# Mutating a helical minibinder against ribosome-binding factor A

A phenylalanine sat amid the largely helical site on the target, ribosome-binding factor A, with a lysine about a turn before it and a glutamate about a turn after. All structures and binding effects described here came from computational prediction, and none from a laboratory test.

Target sequence: MQKNEIIKQKQEAFLQESLSLALASLSDIRINSLTITKVEVSRGKQDVKIYLDKLGIDNEREVLDALKRARNILKEYILNVTGWYAPPKLNFIIDDGLEAQNRLDEIFKQIHKDEKKD

Starting 66-residue binder: NLSPSNMARLISMIEKVAGRIAESEKAIAELGDSDSEEGQLERALLKMDLIHYSFLMKMLDDAINN

Predicted starting complex, target first:
Amino acid sequence: MQKNEIIKQKQEAFLQESLSLALASLSDIRINSLTITKVEVSRGKQDVKIYLDKLGIDNEREVLDALKRARNILKEYILNVTGWYAPPKLNFIIDDGLEAQNRLDEIFKQIHKDEKKD
Amino acid sequence: NLSPSNMARLISMIEKVAGRIAESEKAIAELGDSDSEEGQLERALLKMDLIHYSFLMKMLDDAINN
């Protein structure tokens, strides 16, 4: 039971690193500088969720469309690097957790600017 | 072809995986019993890392030969 969770966590950490490199190797500039913050693998290896840092994304629609076009390449990469029997379904999720923190920081800076008023 | 910075990342990943493989081999040798849960875990991790290593080495070879 815990053995399977440890293996899953190690696979998720490896995929975070290896998928980042796979994206970086692509010629498409809309997706070749994306930062992967987390990878989640379903227990049956049927689905892989790839979380992307919002800070590196200017146009979410354009990025998601480009990722959709690259989906089959990424599925084959995952098969080759994991040795899994079948390709998983890929889900791309834009992670705004770091963006939310940065937005709080900008609000703090705005408050400080207002404090300098008469 | 990989950029110089992506080549360095690939080499770093290979070094990390190779280090984990060496550690797993030592742990397996020290345990001596393949039927224990700890031994089963170490063998599963080693098998996974051997697949990772093989793919990363192929990726490096492809990058050098282009």

The binder's first helix lay against target L21, while its second ran from target K3 past that phenylalanine, F14, to T82. Each candidate was made from the template, meaning the best design so far. Mutated positions always belong to the binder.

## A to Q at position 8, L to Q at 41, I to E at 64

Following these mutations, the complex showed greatly impaired predicted binding. A8 and I64 had made no steady target contact, whereas L41 had rested against target K3, I6 and I7. Polar glutamine may have suited those isoleucines poorly, though its effect was not isolated.

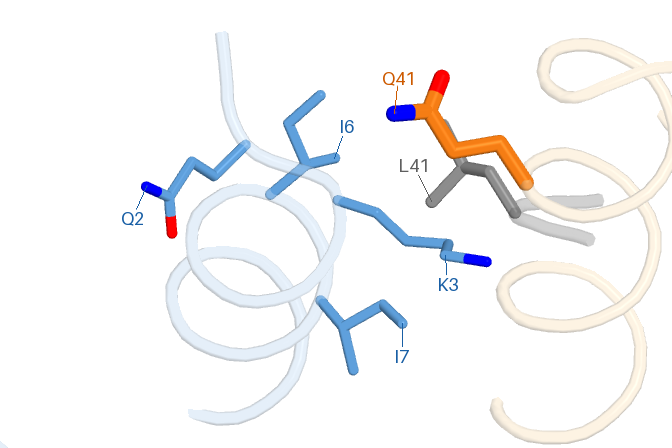
L to Q at position 41 beside target K3, I6 and I7, with the old side chain gray, the new one orange and target residues blue. Only one of the repeated predictions is pictured each time, with dashes for its possible hydrogen bonds; the text counts only contacts that most of the models share.

## Q to D at position 40

Consider Q to D at position 40: it hardly changed predicted binding. Glutamine had leaned on target K3, which the shorter aspartate only grazed. The opposite charge brought no evident benefit, and the template stayed.

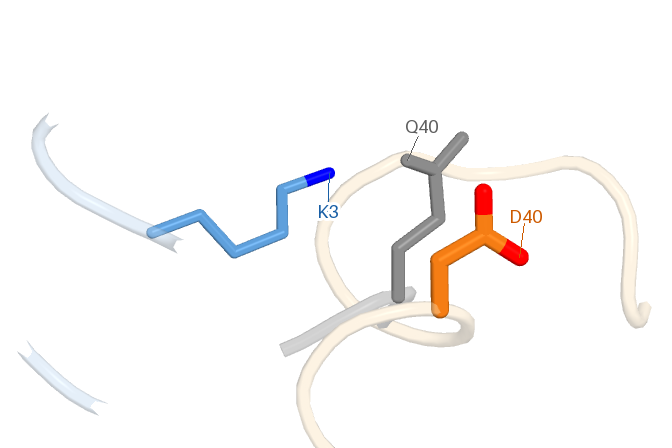
Q to D at position 40 beside target K3.

## M to I at position 48

Following this mutation, the binder was predicted to bind more weakly. M48, on the second helix, had lain against target K10 and Q11, and the candidate could not be placed reliably. Branched isoleucine probably lacked methionine's flexible reach.

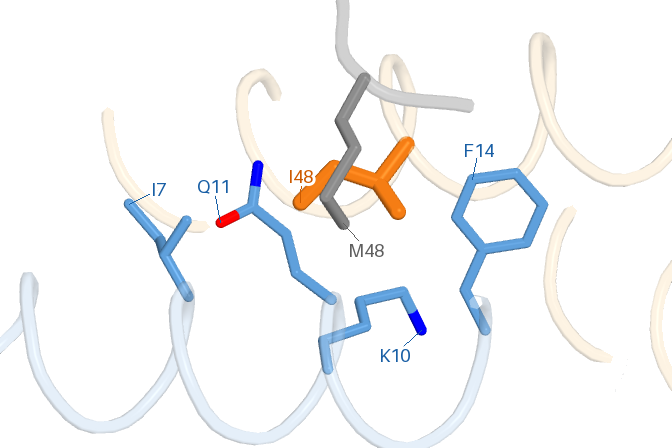
M to I at position 48 among target I7, K10, Q11 and F14.

## R to F at position 9

Relative to the template, this mutation made a far poorer predicted binder. R9, on the first helix, had touched target L21. A ring might seem a natural partner for leucine, yet no dependable complex emerged, and the contacts did not explain why.

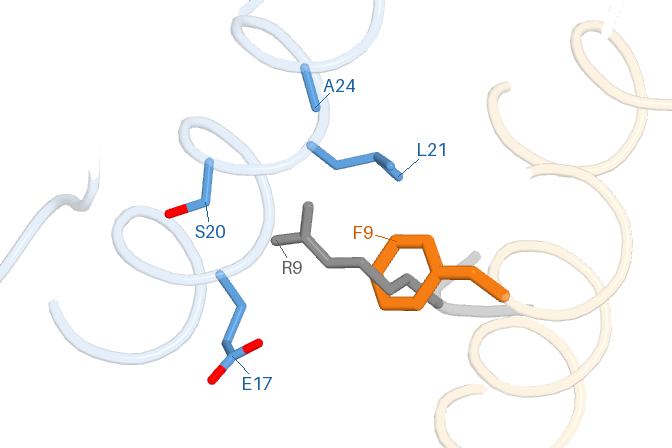
R to F at position 9, laid onto the template's pose near target E17, S20, L21 and A24.

## L to D at position 41, H to Q at 52

The short version for this pair: much worse expected binding. Aspartate put a charge where leucine had met target I6 and I7, and glutamine removed a ring that had contacted target F14. Either could have unsettled the interface.

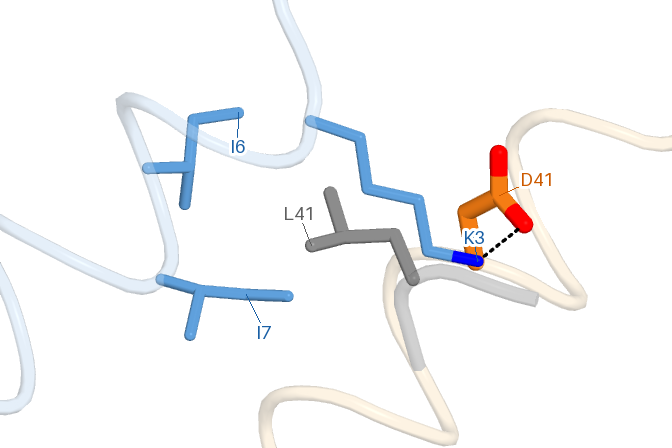
L to D at position 41 beside target K3, I6 and I7.

## N to Y at position 6, V to P at 17, A to L at 44

A note on these mutations: computed binding fell sharply. N6 had hydrogen-bonded to the backbone of target A24, V17 had brushed target F14, and A44 had fitted against target I7. A lost hydrogen bond, a proline-distorted helix and crowding by leucine were all plausible causes.

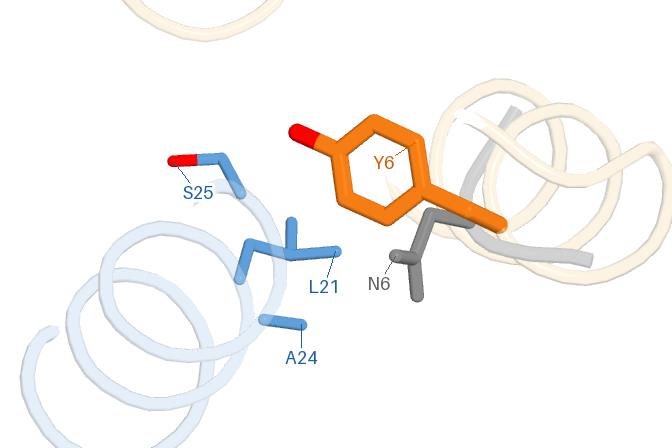
N to Y at position 6 near target L21, A24 and S25.

## V to Q at position 17, M to F at 59

Following this pair, the complex showed improved predicted binding. M59 had reached only target L21, while F59 also met A22, S25 and Y77. Binder Q17 made no steady contact, so the broad ring was the likelier contributor, though neither mutation was tried alone. Elsewhere, binder R20 gained a salt bridge to target E17. Both mutations entered the template.

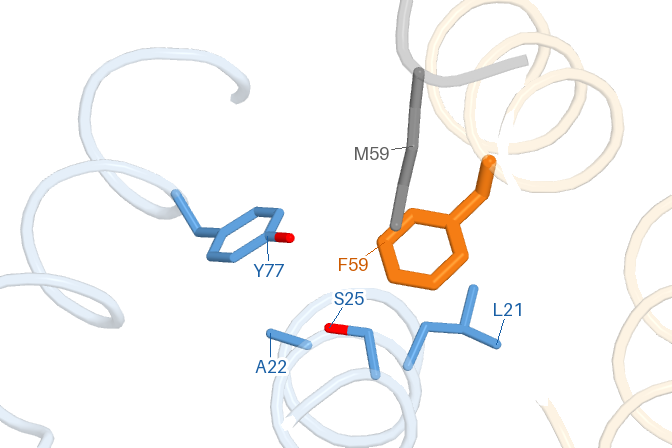
M to F at position 59 among target L21, A22, S25 and Y77.

## M to K at position 13

Take M to K at position 13: it badly hurt predicted binding. M13, on the first helix, had nestled against target E17 and L21. Lysine could in principle have paired with the glutamate, but its charge probably sat poorly beside the leucine.

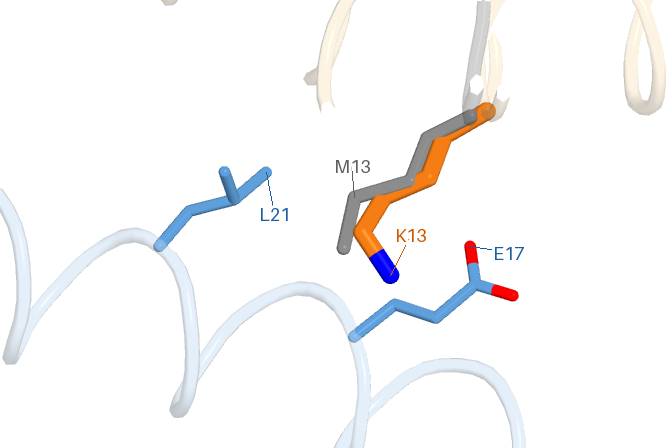
M to K at position 13 beside target E17 and L21.

## I to V at position 51

With this mutation, the binder was predicted to bind more strongly. Both isoleucine and the smaller valine merely skimmed target V81, so the contacts left the gain unexplained. V51 was carried forward.

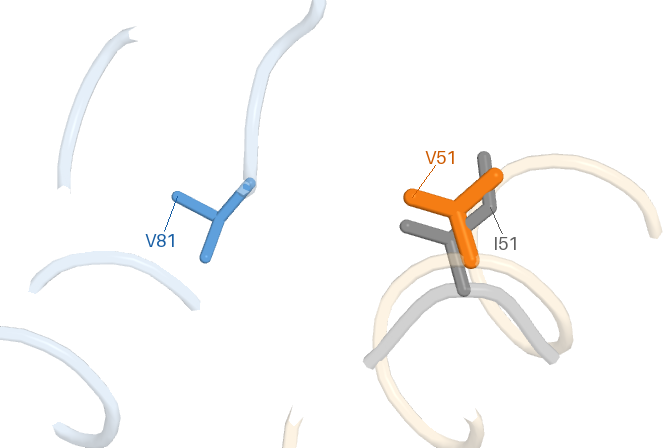
I to V at position 51 beside target V81.

## M to K at position 13, M to V at 48

Compared with the template, this pair made a far poorer modelled binder. M48 had spanned target I7, K10 and Q11, a stretch that short, branched valine would probably struggle to cover. Lysine at binder position 13 had already been damaging alone, however, leaving valine's share uncertain.

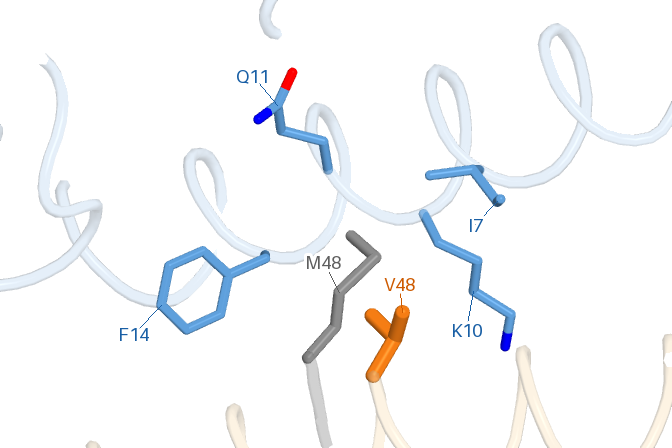
M to V at position 48 among target I7, K10, Q11 and F14.

## N to E at position 6, L to F at 10, M to V at 13

In short, these mutations gave much worse predicted binding. N6 had touched target A24, L10 had met target L21, and M13 had covered target E17 and L21. Enlarging one side chain while shortening its neighbour may have spoiled the fit around that leucine.

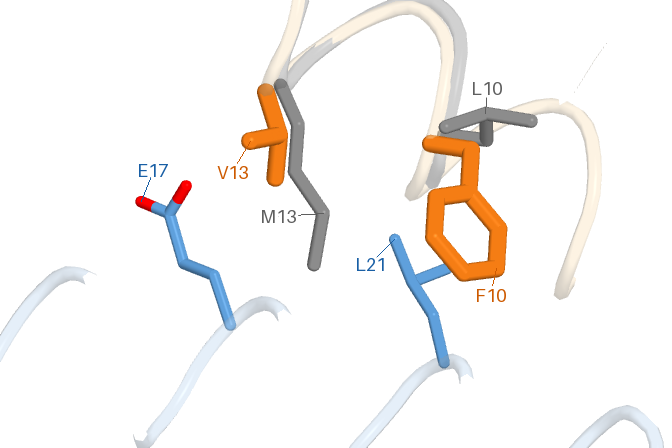
M to V at position 13 and L to F at 10, laid onto the template's pose beside target E17 and L21.

## K to R at position 16, R to K at 20, V to R at 51

As for these mutations, computed binding rose greatly. K16 had lacked a steady partner, but R16 took over the salt bridge to target E17 from binder R20. The new K20 sat near the like charge of target K10. R51 reached beyond valine's range to lie along target V81, T82 and G83.

Binder H52 also gained a hydrogen bond to target Q11, and binder F55 met target F14, while binder E37 lost its hold on target K3. Arginine's reach plausibly helped at both 16 and 51, but no mutation could be credited alone. All three joined the template.

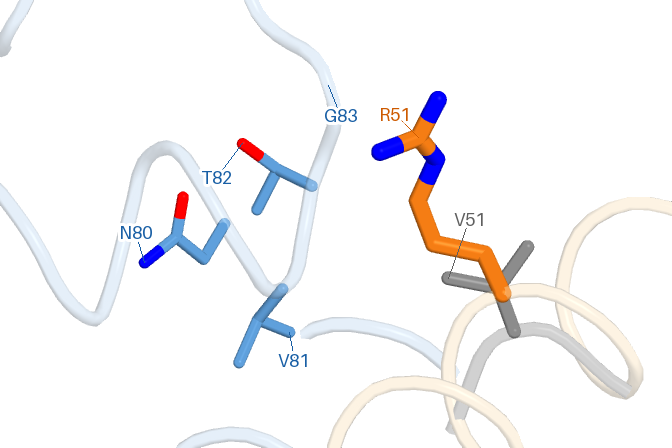
V to R at position 51 beside target N80, V81, T82 and G83.

## N to E at position 1, F to Y at 55, L to T at 56

Following these mutations, the modelled complex showed severely impaired binding. N1 had only grazed target S25, but F55 had sat among target F14, S18, Y77, N80 and V81, with binder L56 also against F14. Adding hydroxyl groups to this largely nonpolar cluster may have been costly.

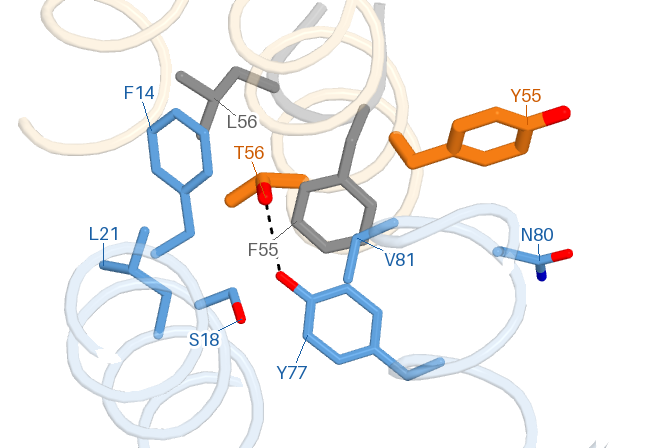
F to Y at position 55 and L to T at 56 among target F14, S18, L21, Y77, N80 and V81.

## L to H at position 41, L to V at 56

Now for this pair: it greatly hurt predicted binding. H41 kept contact with target K3 and I7 but lost I6, while V56 still touched target F14. Binder D49 lost its salt bridge to target K10. New contacts from binder N6 and M13 apparently did not compensate, and neither mutation's part was isolated.

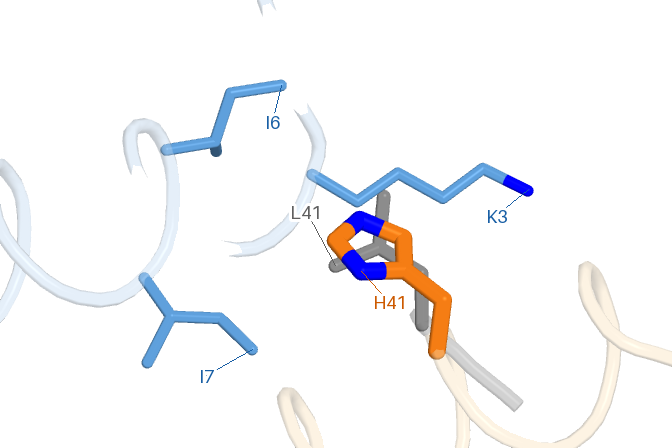
L to H at position 41 beside target K3, I6 and I7.

## R to N at position 9

Following this mutation, the binder was expected to bind about as strongly as before. In this template R9 only brushed target E17 and S20, and asparagine found no steady partner. The earlier setback here therefore probably reflected adding phenylalanine more than losing arginine. The template kept R9.

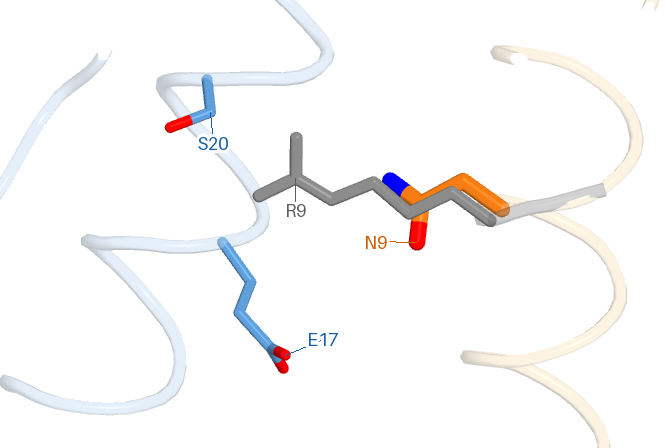
R to N at position 9 near target E17 and S20.

## R to V at position 16

Relative to the template, this mutation made a far poorer predicted binder, with no trustworthy placement on the target. Valine could not replace the salt bridge to target E17 and is also less favorable in a helix. Either might explain the loss, and R16 stayed.

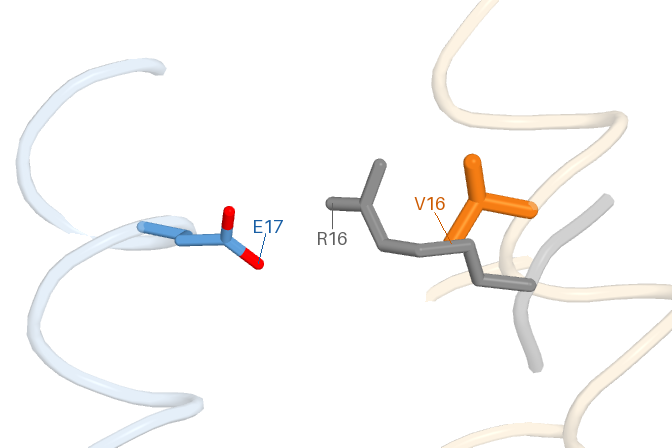
R to V at position 16, laid onto the template's pose beside target E17.

## The resulting design

The best design carried K to R at position 16, V to Q at 17, R to K at 20, I to R at 51 (by way of V) and M to F at 59. Its predicted binding far surpassed that of the starting binder, and its interface was modelled with confidence.

Final sequence: NLSPSNMARLISMIERQAGKIAESEKAIAELGDSDSEEGQLERALLKMDLRHYSFLMKFLDDAINN

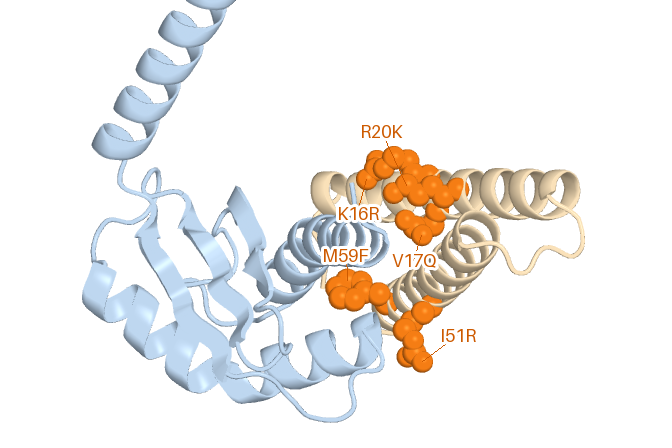
The whole final complex, with the target pale blue, the binder pale orange and side chains that differ from the start as orange spheres.

## What this target wanted from a binder

The predictions favored a largely nonpolar face on the binder's second helix: leucine at 41 against target I6 and I7, flexible methionine at 48 along target K10 and Q11, and H52, F55 and L56 around target F14. On the first helix, they favored leucine at 10 by target L21, with methionine at 13 and a salt-bridging arginine at 16 against target E17. Phenylalanine at 59, by target L21 and Y77, and arginine at 51, along target V81 to G83, extended the interface. Of these choices, only those at 13, 16 and 48 were supported by single mutations.

The predictions disfavored lysine at binder position 13, valine at 16, isoleucine at 48 and phenylalanine at 9. With less certainty, because the mutations came in groups, they also argued against polar residues at 41, tyrosine at 55, smaller side chains at 56 and proline within the first helix.